Student: How does a binder grip a surface where greasy side chains lie among exposed backbone groups and scattered charges?

Tutor: It must cover the greasy parts while replacing the hydrogen bonds that polar groups lose when water leaves.

Student: Our target is a FAS1 domain-containing protein from Trichoderma: MRGQPLAALLLGLGTPVFAEPLLDVLVASGAANFATYIQSDPDVLAKYLSGQIQTVFAPSDLVPPPASLSRRAPSPADVAKAEIQGSEDLADLRTASGSEPGSVIPTGTDSAGLGGQPQVVTSDTRPANVTNPTRRWASSANLTGPSLLRISSGLGNIANIVHADIPFDHGFVHITDNYFTLPVSISSTVQALGQTTFSSLISGSNMTKSLESTQFATVFLPSNAAFAAASVGPSISSSTSSLISNHVVGGFAGYLPVLKDGAALTTQTGNTLVISIRNGIYYVNGAKIIQANIITENGVVHIIDKVLSPSSPPPISSGGMLSKTTSFMCVIGAVAGAVLAQL

The starting minibinder is: MKILQLVLGKMMVNVKENDDGSLTINLFGFDEDAPRFDEFLDRFKRRLERDADKLDEDEEEFQEFLQDFLDDNREDNRRKPGFIQIIFLRKRKR

Backbone model:
């Protein structure tokens, strides 16, 4: 009789399962610089270790760390940049479909422009030739693997997922090829995008403050080429405020993943915008969205290829847009001015 | 004027207080044909009838109420995600 059974029993079956702490997973996964980065501030580190963060977007060690780590104390901006890389929501990025946008992912940092609610990033699983239809992406099949998973943040920043779904104690780590960019004001965002016509129009008409104080704003921003095609230059006129307001949906941050085919939005001029989706390409009253999910401090910017008409056609099919059901759930109180109740 | 917007994946709840004190509630990414959606919507309406005044009195508690509604509908909404608007008339203390 050999002592082999005892050794096999003790080595193979008696070993306790250890937790996989976030910092150990980050180091093992080639994100040691990010592990150091979140340790630079005690409050950031406590947040990441709290058990509340279930999703971590960690840049690869091939990405240069932010220069803020050379300081004795991080600035509030450095803290916010670290916090935007995590979410309390579980984000499983294993999506099989490339025909639709991904998800809106709340981050660990709040925004005053969103009423103190979490700032977001958005994922996009659609192929690059769909998300940038004005470019000839490689004609061949570059439509495979994690390089199709893109995360949009501030200033039109794109971070690609290079290694997804790495487990740790409280969720997943996703390795990225870039840090997220902290969203900033609409005016700074538009300027950084090089959209000089829109930037001149908001500045010259004194609409900057109005746009940036609008809580939850969606801006459908015509490109410089779109303005030129419509014979609208950077010089203001008596109609400039109305033109700008016709491209703004106030009180609503319409990130692409939540925009459904046939959705009807109302601009600040009272005009109706209808979302149309064909082969993963998004249209707003026939204007194509050519760059989407440009996250701002108070919402989102979508760049469009046409200036929107001052008078929108009535939404014929979209009159029933409230899902094919047209169900309205209205509870009538003691007030006689009741609106529609259905069901 | 109060505006609240909460997002979860492909779903969003947007709440606007209208000038007359009513609430416009916009639900994005919900499928009203999904199993149990009618049950969730009925609970949502009952919570609104009880708790809608908390938008004015305790905004954080009202946000938690909306987050609970999103979490209850967390499942992929799935075959025909759409857009649903609810106009809720609030009782006035007067």
């Amino acid at each position: 009789m050999r002592g082999q059974p005892l050794a096999a029993l003790l080595l193979g079956l008696g070993t306790p399962v250890f937790a996989e702490p976030l910092l150990d997973v980050l180091v093992a996964s080639g994100a040691a610089n990010f592990a150091t980065y979140i340790q630079s501030d005690p409050d950031v580190l406590a947040k990441y270790l709290s058990g509340q963060i279930q999703t971590v977007f960690a840049p690869s060690d091939l990405v240069p760390p932010p220069a803020s780590l050379s300081r004795r104390a991080p600035s509030p901006a450095d803290v916010a940049k670290a916090e935007i890389q995590g979410s309390e929501d579980l984000a499983d990025l294993r999506t099989a479909s490339g025909s639709e946008p991904g998800s809106v992912i709340p981050t660990g940092t709040d925004s005053a422009g969103l009423g103190g609610q979490p700032q977001v990033v958005t994922s996009d699983t659609r192929p690059a030739n769909v998300t940038n239809p004005t470019r000839r992406w490689a004609s061949s099949a570059n439509l495979t693997g994690p390089s199709l998973l893109r995360i949009s943040s501030g200033l039109g920043n794109i971070a690609n997922i290079v290694h997804a779904d790495i487990p740790f104690d409280h969720g997943f780590v996703h390795i990225t090829d870039n840090y997220f960019t902290l969203p900033v004001s609409i005016s700074s965002t538009v300027q950084a995008l090089g959209q000089t016509t829109f930037s001149s129009l908001i500045s010259g008409s004194n609409m900057t403050k109005s746009l940036e104080s609008t809580q939850f704003a969606t801006v459908f921003l015509p490109s410089n080429a779109a303005f030129a095609a419509a014979s609208v230059g950077p010089s203001i006129s008596s109609s400039t405020s109305s033109l700008i307001s016709n491209h703004v949906v106030g009180g609503f941050a319409g990130y692409l993943p939540v925009l459904k085919d046939g959705a009807a939005l109302t601009t600040q001029t009272g005009n109706t915008l209808v979302i149309s989706i064909r082969n993963g390409i998004y249209y707003v009253n026939g204007a194509k969205i050519i760059q989407a999910n440009i996250i701002t401090e108070n919402g989102v910017v979508h760049i469009i290829d046409k200036v929107l008409s001052p008078s929108s056609p009535p939404p014929i099919s979209s009159g029933g847009m409230l899902s094919k059901t047209t169900s309205f759930m209205c509870v009538i109180g003691a007030v006689a001015g009741a609106v529609l109740a259905q069901l | 004027m109060k505006i609240l917007q909460l997002v979860l994946g492909k779903m969003m709840v947007n709440v606007k207080e209208n000038d007359d004190g009513s609430l416009t509630i916009n639900l994005f990414g919900f499928d009203e044909d999904a199993p149990r959606f009618d049950e969730f919507l009925d609970r949502f309406k009952r919570r609104l009838e009880r708790d809608a005044d908390k938008l004015d009195e305790d905004e954080e508690e009202f946000q938690e109420f909306l987050q609970d509604f999103l979490d209850d509908n967390r499942e992929d909404n799935r075959r025909k995600p759409g857009f649903i608007q609810i106009i809720f008339l609030r009782k006035r203390k007067r």

Tutor: All structures and binding changes here are computed predictions, with nothing measured.

Student: What do binder edits I3L and D33E do?

Tutor: Predicted affinity falls, so the starting design stays. In strand 1, L3 keeps isoleucine's contacts with target F216 and G251 and adds Q215. In a loop, D33's salt bridge to target K324 disappears with the longer glutamate, and the binder shifts. Either edit could be responsible.

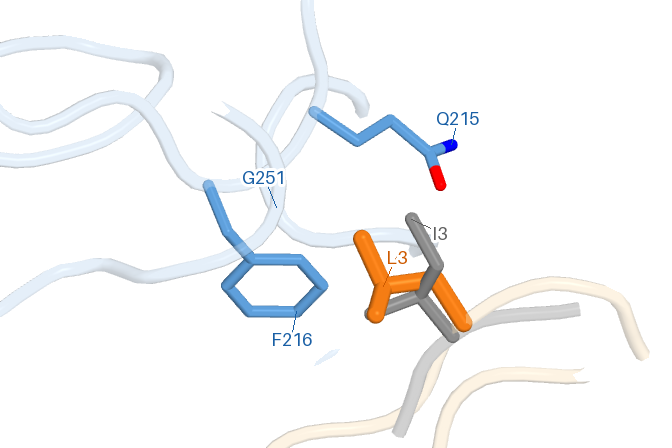
I3L near target Q215, F216 and G251, with the old side chain gray, the new one orange and target residues blue. Throughout, dashed lines are the polar contacts of just the one model drawn; the discussion ignores those that don't recur across predictions.

Student: And I3A with F28L?

Tutor: The calculation favors this pair, which becomes the working design. A3 still meets target F216 and G251, and L28, in strand 3, still meets target F252. The binder resettles, bringing its N14 against target F252 and its F83 against target A263 and A264. Smaller side chains may allow closer seating, though neither edit is tested alone.

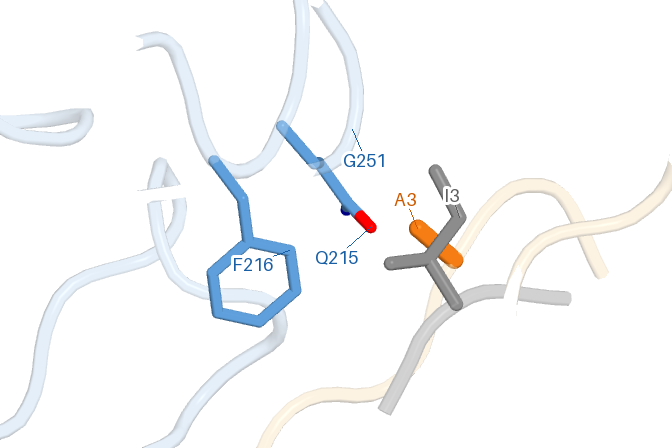
I3A beside target Q215, F216 and G251.

Student: What about Q5H and K16N?

Tutor: Predicted binding is far weaker, and both are dropped. Previously, strand 1's Q5 lay against target F216 and A253, hydrogen-bonding to the A253 backbone, while strand 2's K16 bonded to the target's G250 backbone. The replacements may lack the reach, but the variant cannot be placed reliably.

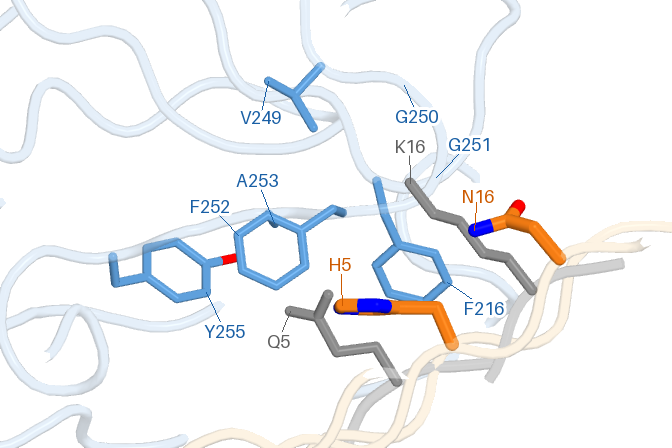
Q5H and K16N, overlaid on the earlier pose, near target F216, G250, G251 and A253.

Student: K16R with I84L?

Tutor: That is a much poorer predicted binder, so we discard it. Arginine preserves lysine's contacts with target G250 and G251. In strand 4, L84 gains a contact with target T326, while neighboring F83 loses target A264. These modest differences hardly explain so large a fall.

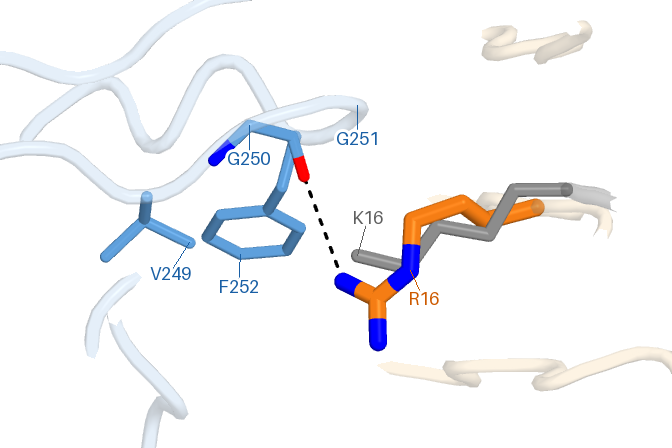
K16R beside target G250, G251 and F252.

Student: How do L28I and E49D fare?

Tutor: They are inferior by the score and are not kept. I28 adds target V258 and K260 to F252, and D49, in helix 1, brushes target L343 where glutamate had no lasting partner. However, the binder moves and its F83 loses target A264. New contacts need not mean a better fit.

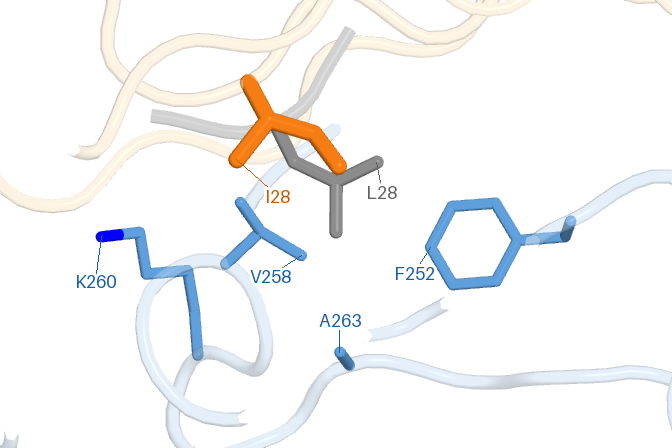
L28I among target F252, V258, K260 and A263.

Student: What does N14Y do alone?

Tutor: Predicted affinity drops sharply, so asparagine stays. In strand 2, N14 hydrogen-bonds to the target's G251 backbone and rests against F252. The variant has no dependable pose, but a bulky ring probably cannot reproduce that short amide's bond.

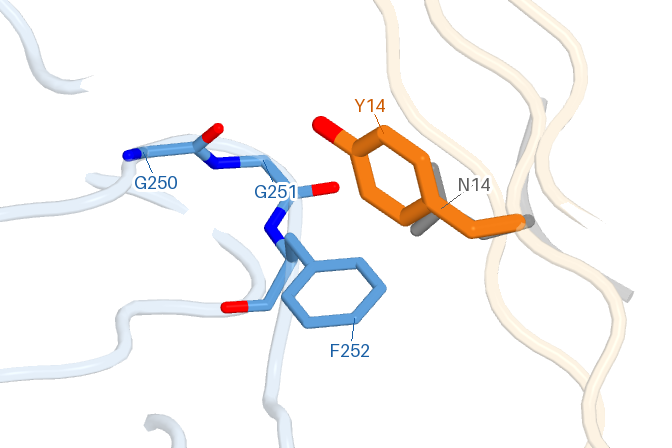
N14Y, overlaid on the earlier pose, near target G250, G251 and F252.

Student: And E49N with K80S?

Tutor: The calculation strongly disfavors them, and neither carries forward. Neither helix position 49 nor loop position 80 steadily touches the target, before or after. Two charges vanish and the binder shifts, but the contacts offer no explanation.

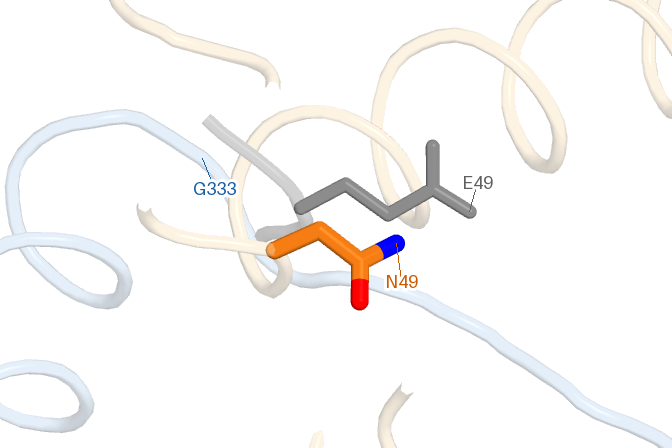
E49N with target G333.

Student: What happens with L6E and E49D?

Tutor: Predicted binding weakens greatly, and we set them aside. L6, in strand 1, lay against target Q117, while E49 had no regular partner. No trustworthy pose emerges. Charging a hydrophobic strand position may be costly, although E49D could contribute.

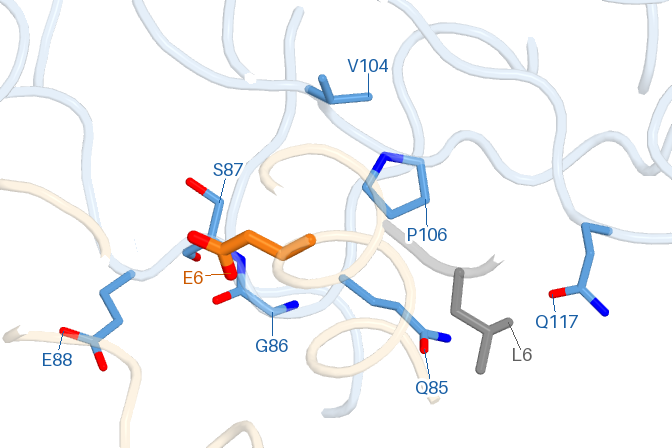
L6E, overlaid on the earlier pose, near target V104, P106 and Q117.

Student: M11F and E49R?

Tutor: This variant is far inferior by the score, leaving the working design unchanged. Strand 2's M11 grazed target V258, whereas neither F11 nor R49 holds a contact. The binder moves, and its Q63 loses a hydrogen bond to target Q117. The rigid ring or the reversed charge could be responsible.

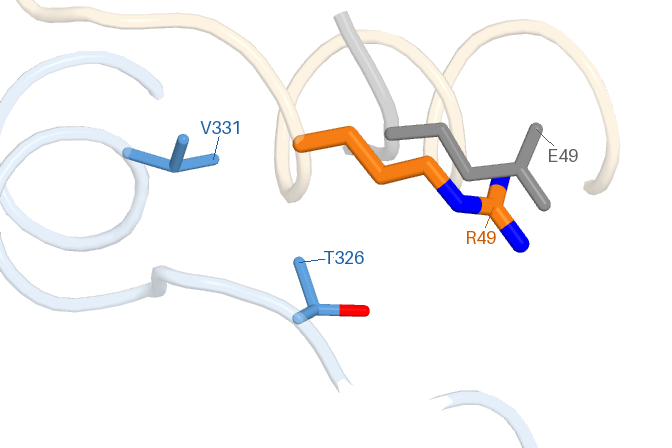
E49R near target T326 and V331, with the old binder overlaid on the new pose.

Student: How about Q5F by itself?

Tutor: It is a far poorer predicted binder, so glutamine remains. A ring might seem suited to target F216, but phenylalanine cannot make Q5's side-chain hydrogen bond to the target's A253 backbone, and no reliable pose appears. Together with the histidine variant, this suggests the spot suits a flexible amide over a ring.

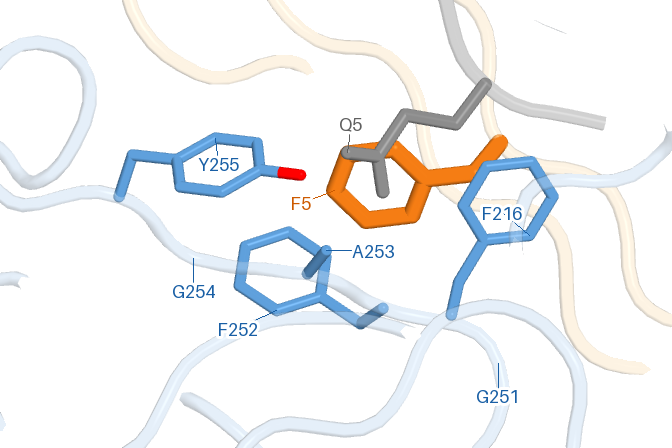
Q5F, overlaid on the earlier pose, near target F216, F252 and A253.

Student: And K45V with I84Q?

Tutor: The calculation disfavors them, and both are dropped. Neither position, in helix 1 and strand 4 respectively, has a steady target partner before or after. Valine tends to suit helices poorly, but the contacts leave this result unexplained.

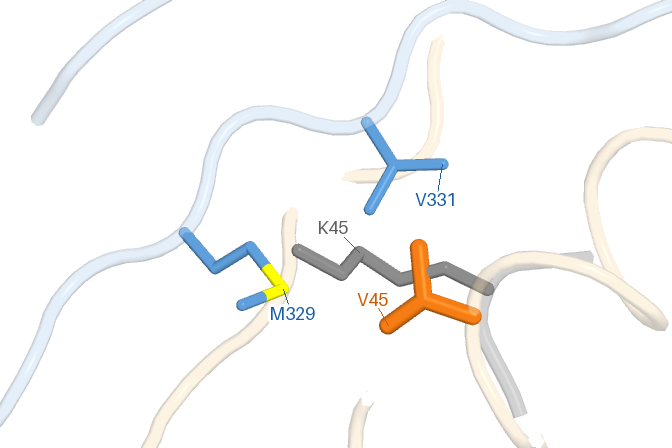
K45V near target M329 and V331, with the old binder overlaid on the new pose.

Student: What does K10S do?

Tutor: Predicted affinity rises, and S10 joins the working design. In this loop, lysine lay against target G102. Serine instead hydrogen-bonds to target E100 and touches P257, retaining the backbone hydrogen bond to target K260. A short hydroxyl side chain plausibly fits here better than a long, charged one.

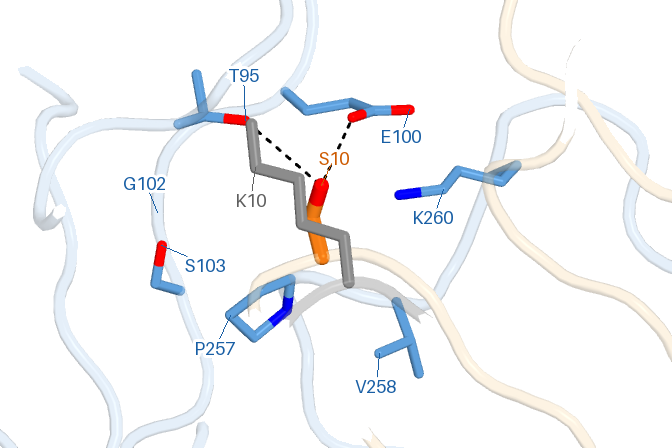
K10S among target E100, G102, P257 and K260.

Student: K16E and K45R?

Tutor: Predicted binding is much weaker, so both lysines stay. E16 loses the bond to the target's G250 backbone and only skims G250 and G251. K45, which touches target I332 in the working design, gives way to an arginine meeting C330, and the binder shifts. A carboxylate cannot donate a hydrogen bond to a backbone carbonyl, which may matter, though the edits are not separated.

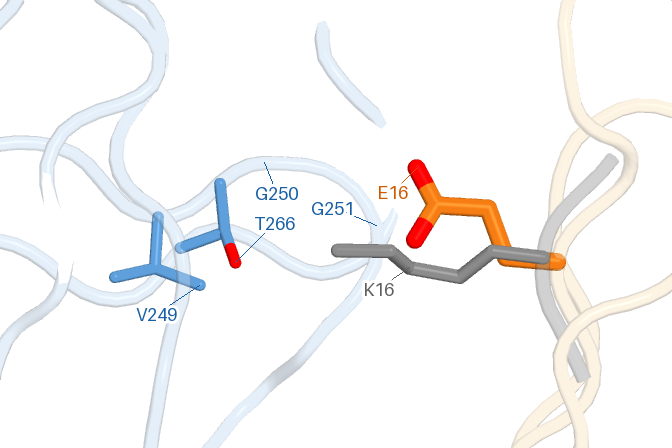
K16E beside target G250 and G251.

Student: What about V7T with E32Q?

Tutor: The pair is superior by the score and is kept. In strand 1, threonine has valine's branched shape and maintains its contact with target V104. In a loop, Q32 gives up glutamate's salt bridge to target K324, only brushing K324 and F328. That bridge appears dispensable, but the contacts do not explain the gain.

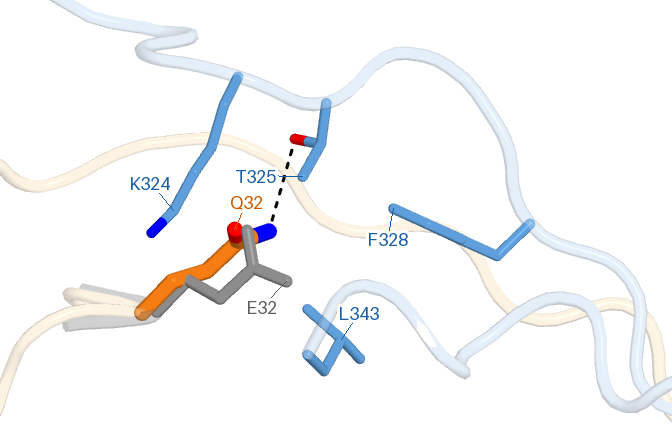
E32Q near target K324 and F328.

Student: Which design is best overall?

Tutor: The one carrying I3A, V7T, K10S, F28L and E32Q, a far better predicted binder than the start, with a confidently modelled interface: MKALQLTLGSMMVNVKENDDGSLTINLLGFDQDAPRFDEFLDRFKRRLERDADKLDEDEEEFQEFLQDFLDDNREDNRRKPGFIQIIFLRKRKR

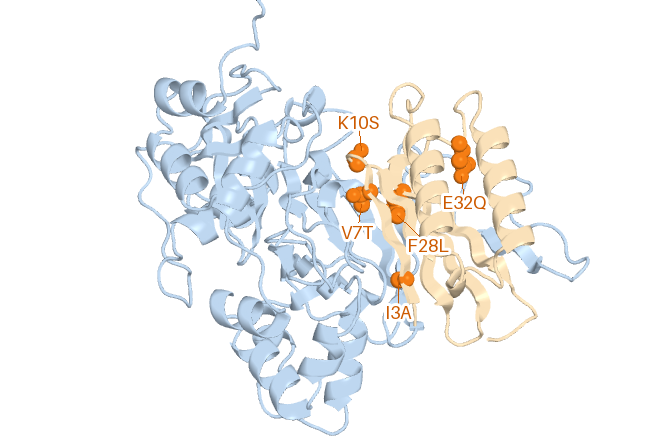
The final complex, with the target pale blue, the binder pale orange and side chains differing from the start as orange spheres.

Student: So what does this target want?

Tutor: The predictions favor hydrogen-bond donors facing its exposed backbone: binder Q5 to target A253, N14 to G251 and K16 to G250. They also favor a small hydroxyl at binder position 10, beside target E100.

In the model, hydrophobic binder M12 and L28 cover target F252 and V258, F83 covers A263 and A264, and I87 and F88 meet M329 and I332. Binder T7 and the G9 backbone hold target V104. A3 with L28, and T7 with Q32, are supported only as pairs.

The clearest things to avoid are aromatic rings at binder positions 5 and 14. Replacing L6, K16 or E49 is also disfavored, though always alongside another edit.